Biochemist: The target is an archaeal Roadblock/LAMTOR2 domain-containing protein: MPPATISMTPLHLQLIVPMRILETLRSDASASLAVIIDIEALPIFTSPSGSDASAISGRWAALMQSLAPVSQKSASGPMEELVISGTEGEVIASRLGDSHWLLLVVDDKSMLGRAKYAIAESKSLLQRKL

The starting nanobody, numbered sequentially along its chain, is: QVKLQESGGGLVQPGESLTLSCAVSVRSFNDLIMGWYRQAPGKQREMVASILSYGNAVYLDSVKGRFTVSRDNTKNTVKLQMNSLKPEDTAIYYCNALSVSDGGYTEYWGQGTQVTVSS

Backbone model:
């Protein structure tokens, strides 16, 4: 048998650290799902780990295609955040640097402020580890 | 428990291709970060490729463009397609599963499969 986990390679840390940050963010936000999506709208990290993000990522891709003229250029600069409010809760989308988006599903509408605070607290660290 | 079983190793000539496969016995395969490591005689084990549930993968620089890792979440399998093999790719290749939680992580390893590229 190969030796146990004596050393973590830098490549291991590239995967584990964003996963841990995302789980902490989801917990602090009281969110049911957190997803990091790349520029191709592919979900690259989820919390809880192994969650099915196919529906939310597909809806995000369709929405961003429809919003491209507005989201890429406006009087206020590029779009940084989008909140989609529905009957069942809210989805918060927050830009992570130039190439990623964070999607957060918040089932309790009263938690929107907590969720935005949690995003603000984790955003820079998460960006640096992506 | 998590059980990993590699297959597909063998002896090939430079420039040829091999596909390694790893069958994973586990309740919750989608939770796992899967990967391939290799260890050549007298060298330390190194990560070759790793892949998340949705196919996001990272690669060792020396194999980028030649190796492709993939996973099938319905069959609980992970594959490593190795193209344009070189003598320096000769090693025992190990399948690895990584379970990440708030309190840390756990790794599971297969027994390894030998890949030999004769010059």
């Amino acid at each position: 048998m190969p030796p146990a986990t004596i050393s973590m390679t830098p490549l291991h840390l590239q995967l584990i650290v964003p996963m841990r940050i995302l789980e902490t963010l989801r917990s602090d936000a009281s969110a049911s799902l957190a997803v990091i999506i790349d520029i191709e709208a592919l979900p690259i990290f989820t919390s809880p780990s192994g969650s099915d993000a196919s529906a939310i990522s597909g809806r995000w891709a369709a929405l961003m295609q429809s919003l491209a003229p507005v989201s890429q250029k406006s009087a206020s600069g590029p779009m940084e955040e989008l909140v989609i409010s529905g009957t069942e809760g809210e989805v918060i989308a927050s830009r992570l640097g130039d190439s990623h988006w964070l999607l957060l599903v918040v089932d309790d509408k009263s938690m929107l402020g907590r969720a935005k605070y949690a995003i603000a607290e984790s955003k820079s660290l998460l960006q640096r580890k992506l | 428990q998590v059980k990993l079983q590699e297959s597909g190793g063998g002896l090939v000539q430079p420039g040829e291709s091999l596909t390694l496969s790893c069958a994973v016995s586990v309740r919750s395969f989608n939770d796992l970060i899967m990967g391939w490591y290799r260890q050549a005689p007298g060298k330390q084990r190194e990560m070759v490729a790793s892949i998340l549930s949705y196919g996001n993968a990272v690669y060792l620089d020396s194999v980028k463009g030649r190796f492709t890792v993939s996973r099938d979440n319905t069959k609980n399998t992970v594959k490593l397609q190795m193209n344009s093999l070189k003598p320096e790719d000769t090693a025992i290749y190990y399948c690895n599963a990584l379970s990440v939680s708030d309190g840390g992580y756990t790794e599971y390893w297969g027994q390894g499969t030998q890949v030999t590229v004769s010059s």

Structural biologist: The structures and binding effects here are model predictions, so experiments might show something different.

Biochemist: The first candidate changes serine 50 to glutamine and serine 53 to asparagine in CDR2, and leucine 98 to tyrosine in CDR3. The start has no reliable pose to read contacts from. How does binding respond?

Structural biologist: It likely improves, making this the parent for further changes. Gln50 lies against target His12 and hydrogen-bonds to its backbone, Tyr98 meets target Ile16, and Asn53 grazes target Gly50 and Ser51. The longer side chains may help reach that helix, but their contributions can't be separated.

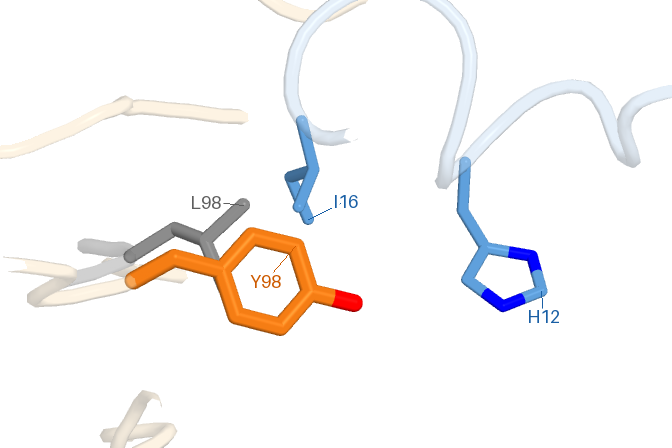
Leucine 98 to tyrosine near His12 and Ile16, with the old side chain gray, the new one orange and target residues blue. Here and below, any dashes link polar atoms that lie close in one sampled model; some don't hold up in repeat predictions, and the text doesn't count them.

Biochemist: Valine 100 in CDR3 brushes target Met19, Arg20, Glu23 and Ser49. Suppose I claim that changing it to threonine makes a better binder.

Structural biologist: I disagree; predicted binding is about equal, so the parent stays. Threonine skims target Glu23 and Ser49, and binder Val58 picks up target Leu11. With such light contact, a similarly shaped side chain probably matters little.

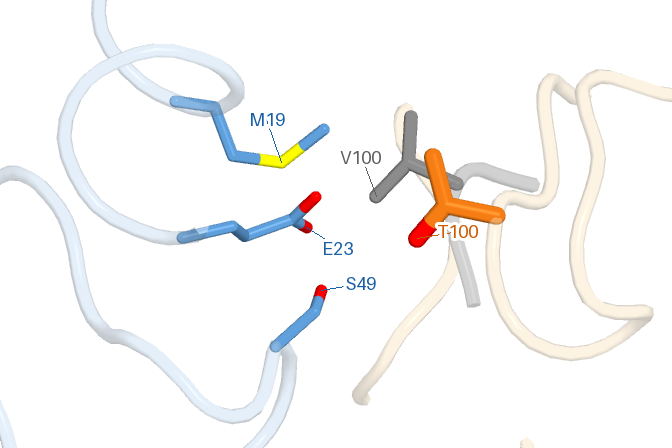
Valine 100 to threonine, with target Met19, Glu23 and Ser49.

Biochemist: Imagine changing only asparagine 56 to leucine, in CDR2, where it rests on target Ile44. How would affinity compare?

Structural biologist: Predicted affinity is higher, and this becomes the parent. Leu56 touches target Leu15, Ile44 and Phe45, a hydrophobic patch that plausibly suits it better than an amide. Binder Val100 also settles against target Arg20.

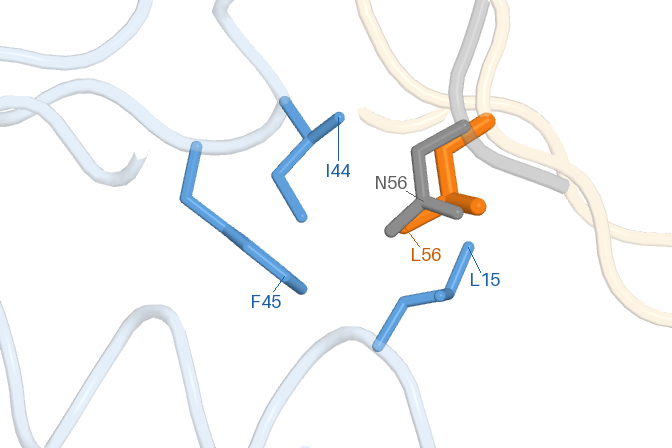
Asparagine 56 to leucine, with target Leu15, Ile44 and Phe45.

Biochemist: Would valine 58 to alanine, tyrosine 98 to methionine and glycine 103 to aspartate strengthen the grip? Val58 contacts target Leu15, Tyr98 target Ile16, and Gly103 just reaches target Arg20.

Structural biologist: No, the predicted grip is far weaker, and we keep the parent. No dependable pose emerges. Lost hydrophobic packing could be responsible, though no single change can be blamed.

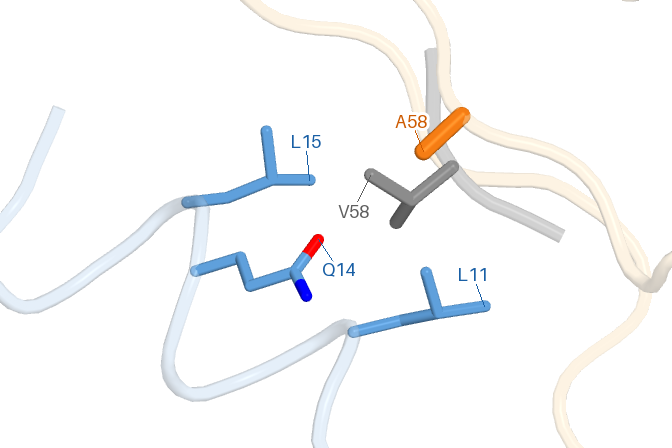
Valine 58 to alanine, with target Leu11, Gln14 and Leu15.

Biochemist: Does binding rise with tyrosine 98 to histidine plus valine 100 to alanine? Those residues sit against target Ile16 and Arg20, respectively.

Structural biologist: No, it falls sharply in the prediction. His98 still meets target Ile16, but Ala100 only grazes target Met19 and Ser49. The pose moves, and binder Asp31, Met47 and Tyr54 lose contacts with target Ser49, Leu11 and Pro43, respectively. The two smaller side chains may brace CDR3 less well.

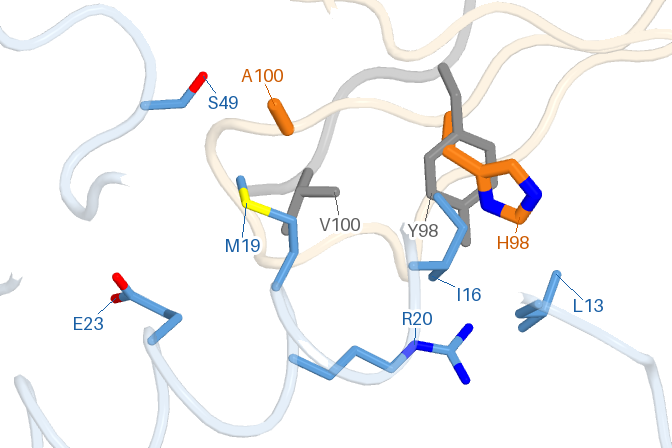
Valine 100 to alanine and tyrosine 98 to histidine, with target Ile16, Met19, Arg20 and Ser49.

Biochemist: Rate valine 100 to threonine in the current parent, where the valine lies against target Arg20.

Structural biologist: Most likely harmful, so valine stays. Threonine gives up that contact and only skims target Glu23 and Ser49. Binder Ile33 loses target Ile16, and Gln50 loses its hydrogen bond to target His12. A formerly neutral change seems costly once valine has packing to lose.

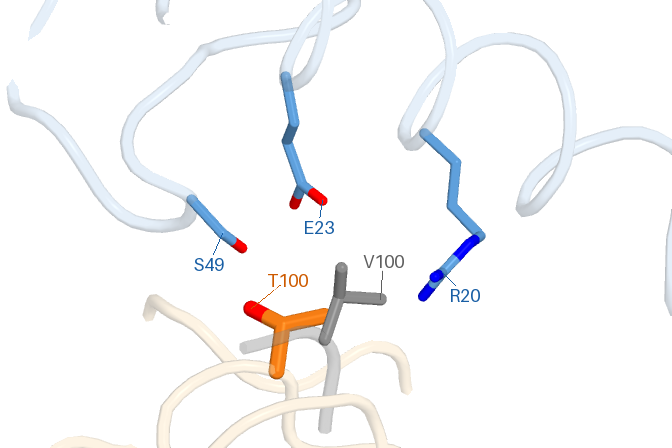
Valine 100 to threonine, with target Arg20, Glu23 and Ser49.

Biochemist: Tyrosine 54 in CDR2 rests on target Pro43 and Thr46 and hydrogen-bonds to the backbone of target Ser51 and Ala53. What's your estimate for changing it to leucine?

Structural biologist: It likely impairs binding severely, leaving no credible pose. Leucine has neither the flat ring nor the hydroxyl, and this site probably uses both.

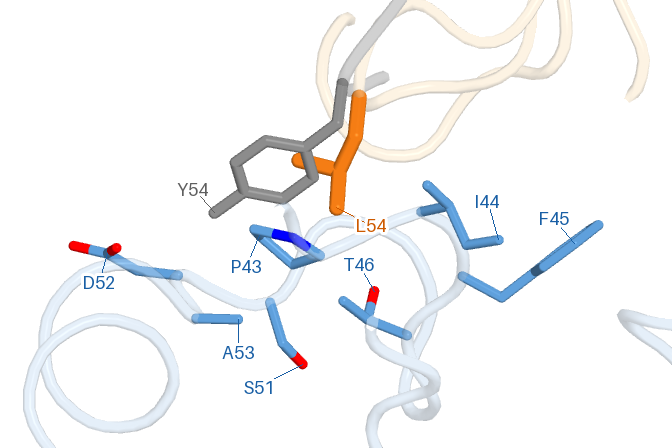
Tyrosine 54 to leucine, overlaid on the parent's pose, with target Pro43, Thr46, Ser51 and Ala53.

Biochemist: Glutamate 107 in CDR3 has no consistent contact with the target. Agree or disagree: changing it to glutamine gives a better binder.

Structural biologist: Agree, it's predicted to bind better and becomes the parent. Gln107 makes no consistent contact either, and binder Ile33 loses target Ile16, so the contacts don't explain the gain.

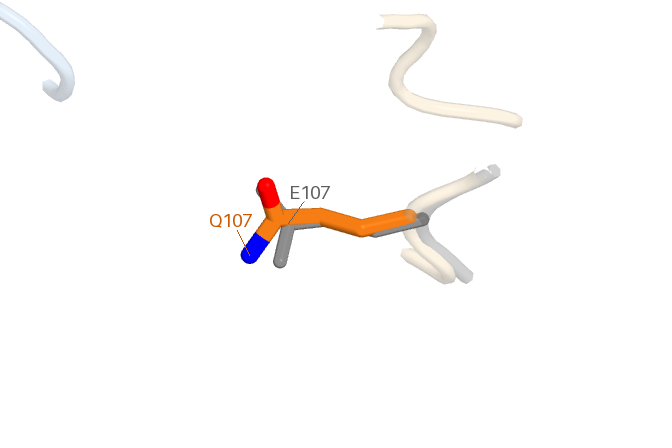
Glutamate 107 to glutamine, with no target residue close enough to draw.

Biochemist: Picture the parent with just tyrosine 54 to glutamine. The tyrosine now lies against target Pro43, Thr46 and Ala53, with both backbone hydrogen bonds intact. Where does affinity go?

Structural biologist: Lower, by the prediction. Gln54 keeps target Thr46 and the bond to Ser51, but loses Pro43 and Ala53. Binder Leu56 slips off target Ile44, though Ile33 regains target Ile16. The amide seems to replace some hydrogen bonding but little of the ring's surface.

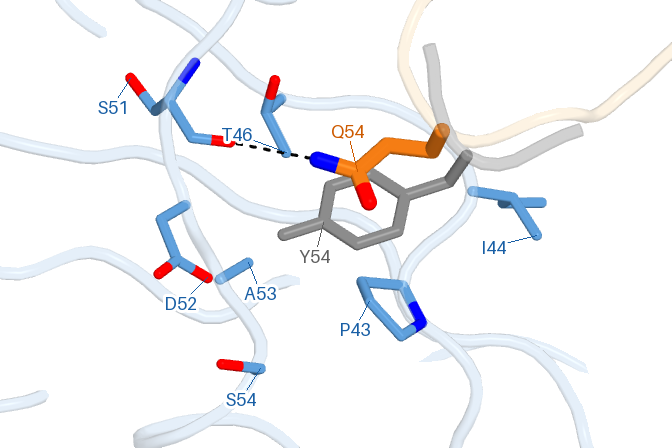
Tyrosine 54 to glutamine, with target Pro43, Thr46, Ser51 and Ala53.

Biochemist: Would changing that same tyrosine 54 to arginine tighten the hold?

Structural biologist: No, the modelled hold is much weaker. Arg54 touches target Pro43 and bonds to its backbone, but abandons Thr46, Ser51 and Ala53. Again binder Leu56 loses target Ile44 while Ile33 regains target Ile16. A flexible, charged chain apparently can't bridge the site as tyrosine does, so tyrosine stays.

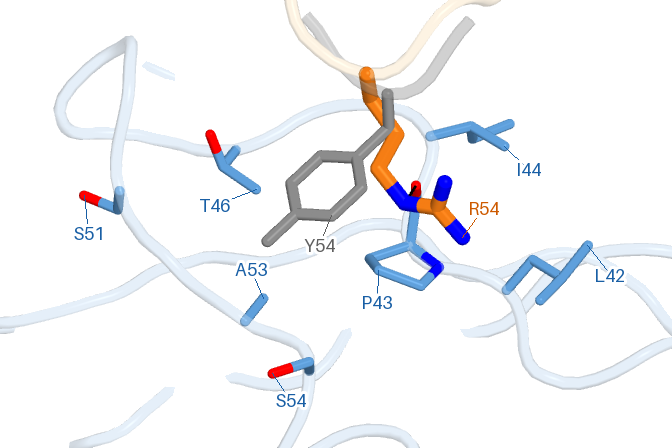
Tyrosine 54 to arginine, with target Pro43, Thr46, Ser51 and Ala53.

Biochemist: Next come aspartate 31 to serine in CDR1, glutamine 50 to leucine, and tyrosine 105 to arginine in CDR3. Asp31's backbone bonds to target Ser49, and Gln50 touches target Leu15. Tyr105 lies on target Ile16 and Arg20 and hydrogen-bonds to Glu23. Does binding go up?

Structural biologist: No, predicted binding drops steeply. Ser31 keeps the backbone bond and Leu50 meets target His12 and Leu15, but Arg105 finds no stable partner. Binder Leu60 loses target Leu11, and new contacts elsewhere don't compensate. Repulsion between Arg105 and target Arg20 is one possibility, which this triple change can't establish.

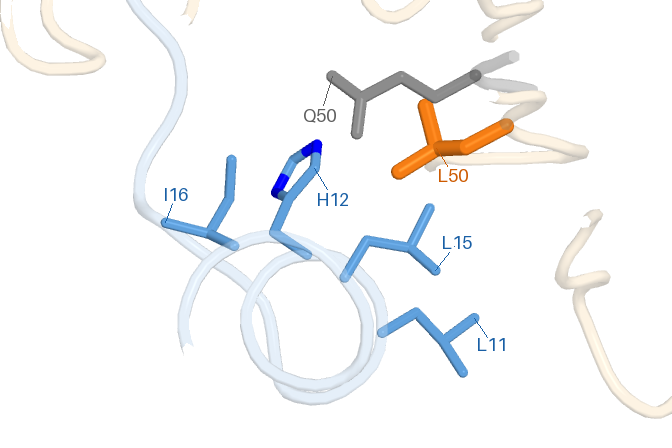
Glutamine 50 to leucine, with target Leu11, His12, Leu15 and Ile16.

Biochemist: How would you rate isoleucine 51 to methionine? This CDR2 residue only brushes target Leu15.

Structural biologist: Very harmful, most likely. Met51 grazes target Met19 and the pose slides. Binder Leu52 gains target Ile44, but Tyr54 leaves target Pro43 and Thr46, and Asp31 loses its bond to target Ser49. The branched isoleucine may hold CDR2 in shape.

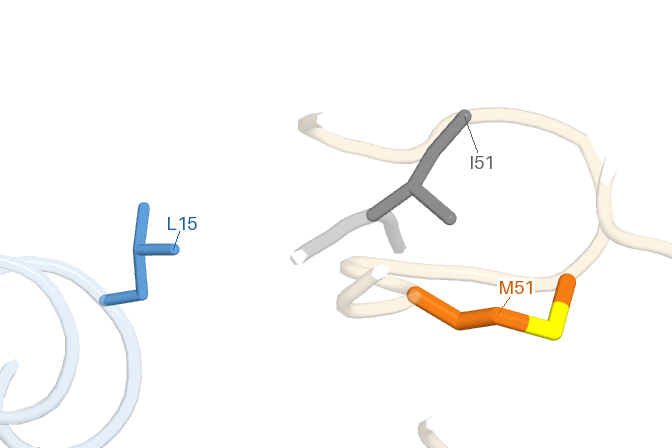
Isoleucine 51 to methionine, with target Leu15.

Biochemist: Estimate the effect of aspartate 31 to proline, isoleucine 51 to proline and glycine 103 to asparagine. Asp31 has its bond to target Ser49, Ile51 skims target Leu15, and Gly103 has no lasting contact.

Structural biologist: They likely impair binding greatly, with no trustworthy pose. Proline restricts the backbone and can't donate a hydrogen bond, so either loop might be distorted, but the causes are entangled.

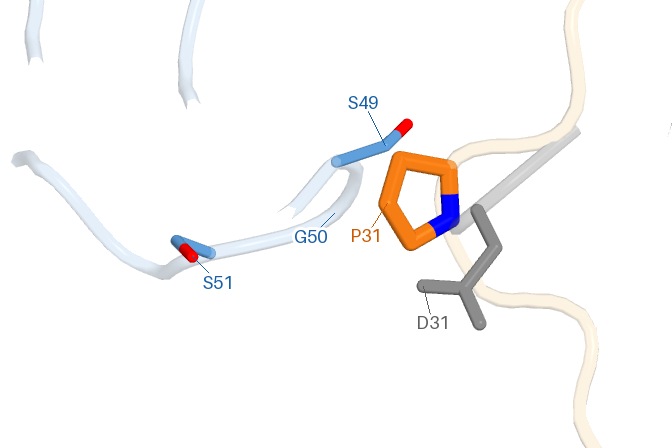
Aspartate 31 to proline, overlaid on the parent's pose, with target Ser49, Gly50 and Ser51.

Biochemist: Say I claim better binding from aspartate 31 to serine, tyrosine 54 to tryptophan and valine 58 to lysine. Asp31 and Tyr54 have the parent's contacts just described, and Val58 sits on target Leu11 and Leu15.

Structural biologist: I disagree; predicted binding is far worse, and the pose is unresolved. Lysine would put a charge against two leucines, and tryptophan is bulkier and lacks the hydroxyl. Either could contribute.

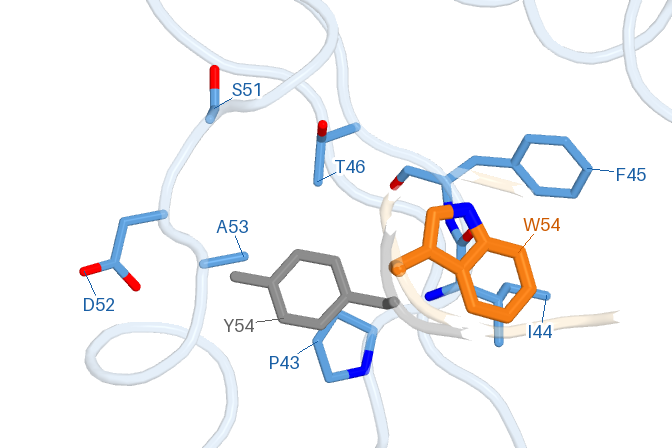
Tyrosine 54 to tryptophan, overlaid on the parent's pose, with target Pro43, Thr46, Ser51 and Ala53.

Biochemist: Imagine aspartate 31 to glycine with tyrosine 105 to valine. Asp31 still bonds to target Ser49, and Tyr105 contacts target Ile16, Arg20 and Glu23. How does affinity compare?

Structural biologist: It's predicted to be higher, and both changes carry forward. Gly31 keeps the backbone bond, which needs no side chain, and Val105 touches target Arg20 alone. Binder Ile33 gains target Ile16 and Val100 gains target Met19, while Gln50 leaves target Leu15. Smaller residues may let their neighbours settle closer, though neither change earns separate credit.

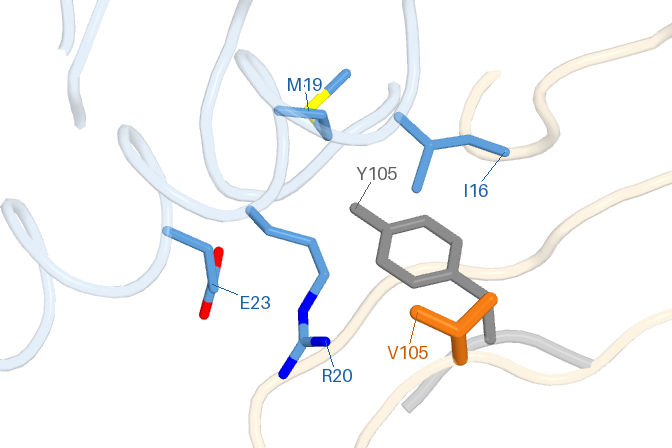
Tyrosine 105 to valine, with target Ile16, Met19, Arg20 and Glu23.

Biochemist: Would tyrosine 98 to aspartate strengthen the grip? The ring rests on target Ile16.

Structural biologist: No, the computed grip weakens greatly. Asp98 still touches target Ile16 and hydrogen-bonds to His12, but binder Gln50 loses its own bond there. Binder Ile33 leaves target Ile16, and Val105 moves from target Arg20 to Ile16. Despite some new contacts, a short, charged side chain seems a poor cover for this hydrophobic spot.

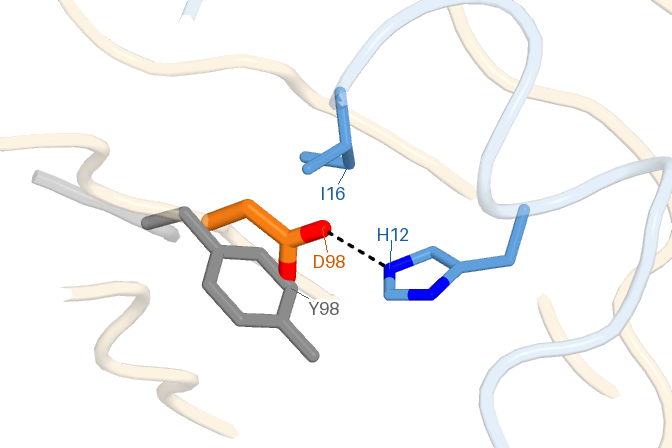
Tyrosine 98 to aspartate, with target His12 and Ile16.

Biochemist: Which design comes out best overall?

Structural biologist: The one carrying Gly31, Gln50, Asn53, Leu56, Tyr98, Val105 and Gln107. It has a confidently modelled interface and is predicted to bind far better than the start: QVKLQESGGGLVQPGESLTLSCAVSVRSFNGLIMGWYRQAPGKQREMVAQILNYGLAVYLDSVKGRFTVSRDNTKNTVKLQMNSLKPEDTAIYYCNAYSVSDGGVTQYWGQGTQVTVSS

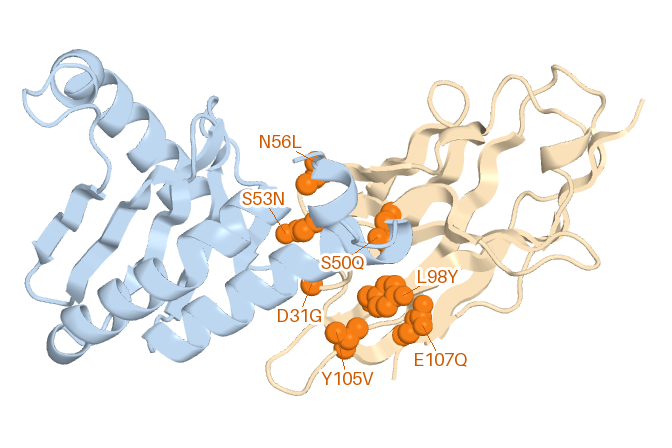
The final complex, with the target pale blue, the binder pale orange and side chains that differ from the start as orange spheres.

Biochemist: What does this target want from a binder?

Structural biologist: The predictions favor hydrophobic cover for target Leu11, Leu15, Ile16 and Phe45, supplied by binder Ile33, Met47, Leu52, Leu56, Val58, Leu60 and Tyr98. Binder Val100 and Val105 add compact, nonpolar contact with target Arg20. Binder position 54 prefers tyrosine, which combines packing on target Pro43 and Thr46 with a hydrogen bond to the nearby loop's backbone. Binder Gln50 bonds to target His12, and the backbone at binder position 31 to target Ser49.

Away from the contacts, the predictions favor keeping binder Ile51 and having glutamine rather than glutamate at 107. They argue against replacing Tyr54, putting a charge at 98 or making 100 polar once it packs. Prolines at 31 and 51 and charges at 58 or 105 also look risky, though those appear only alongside other changes.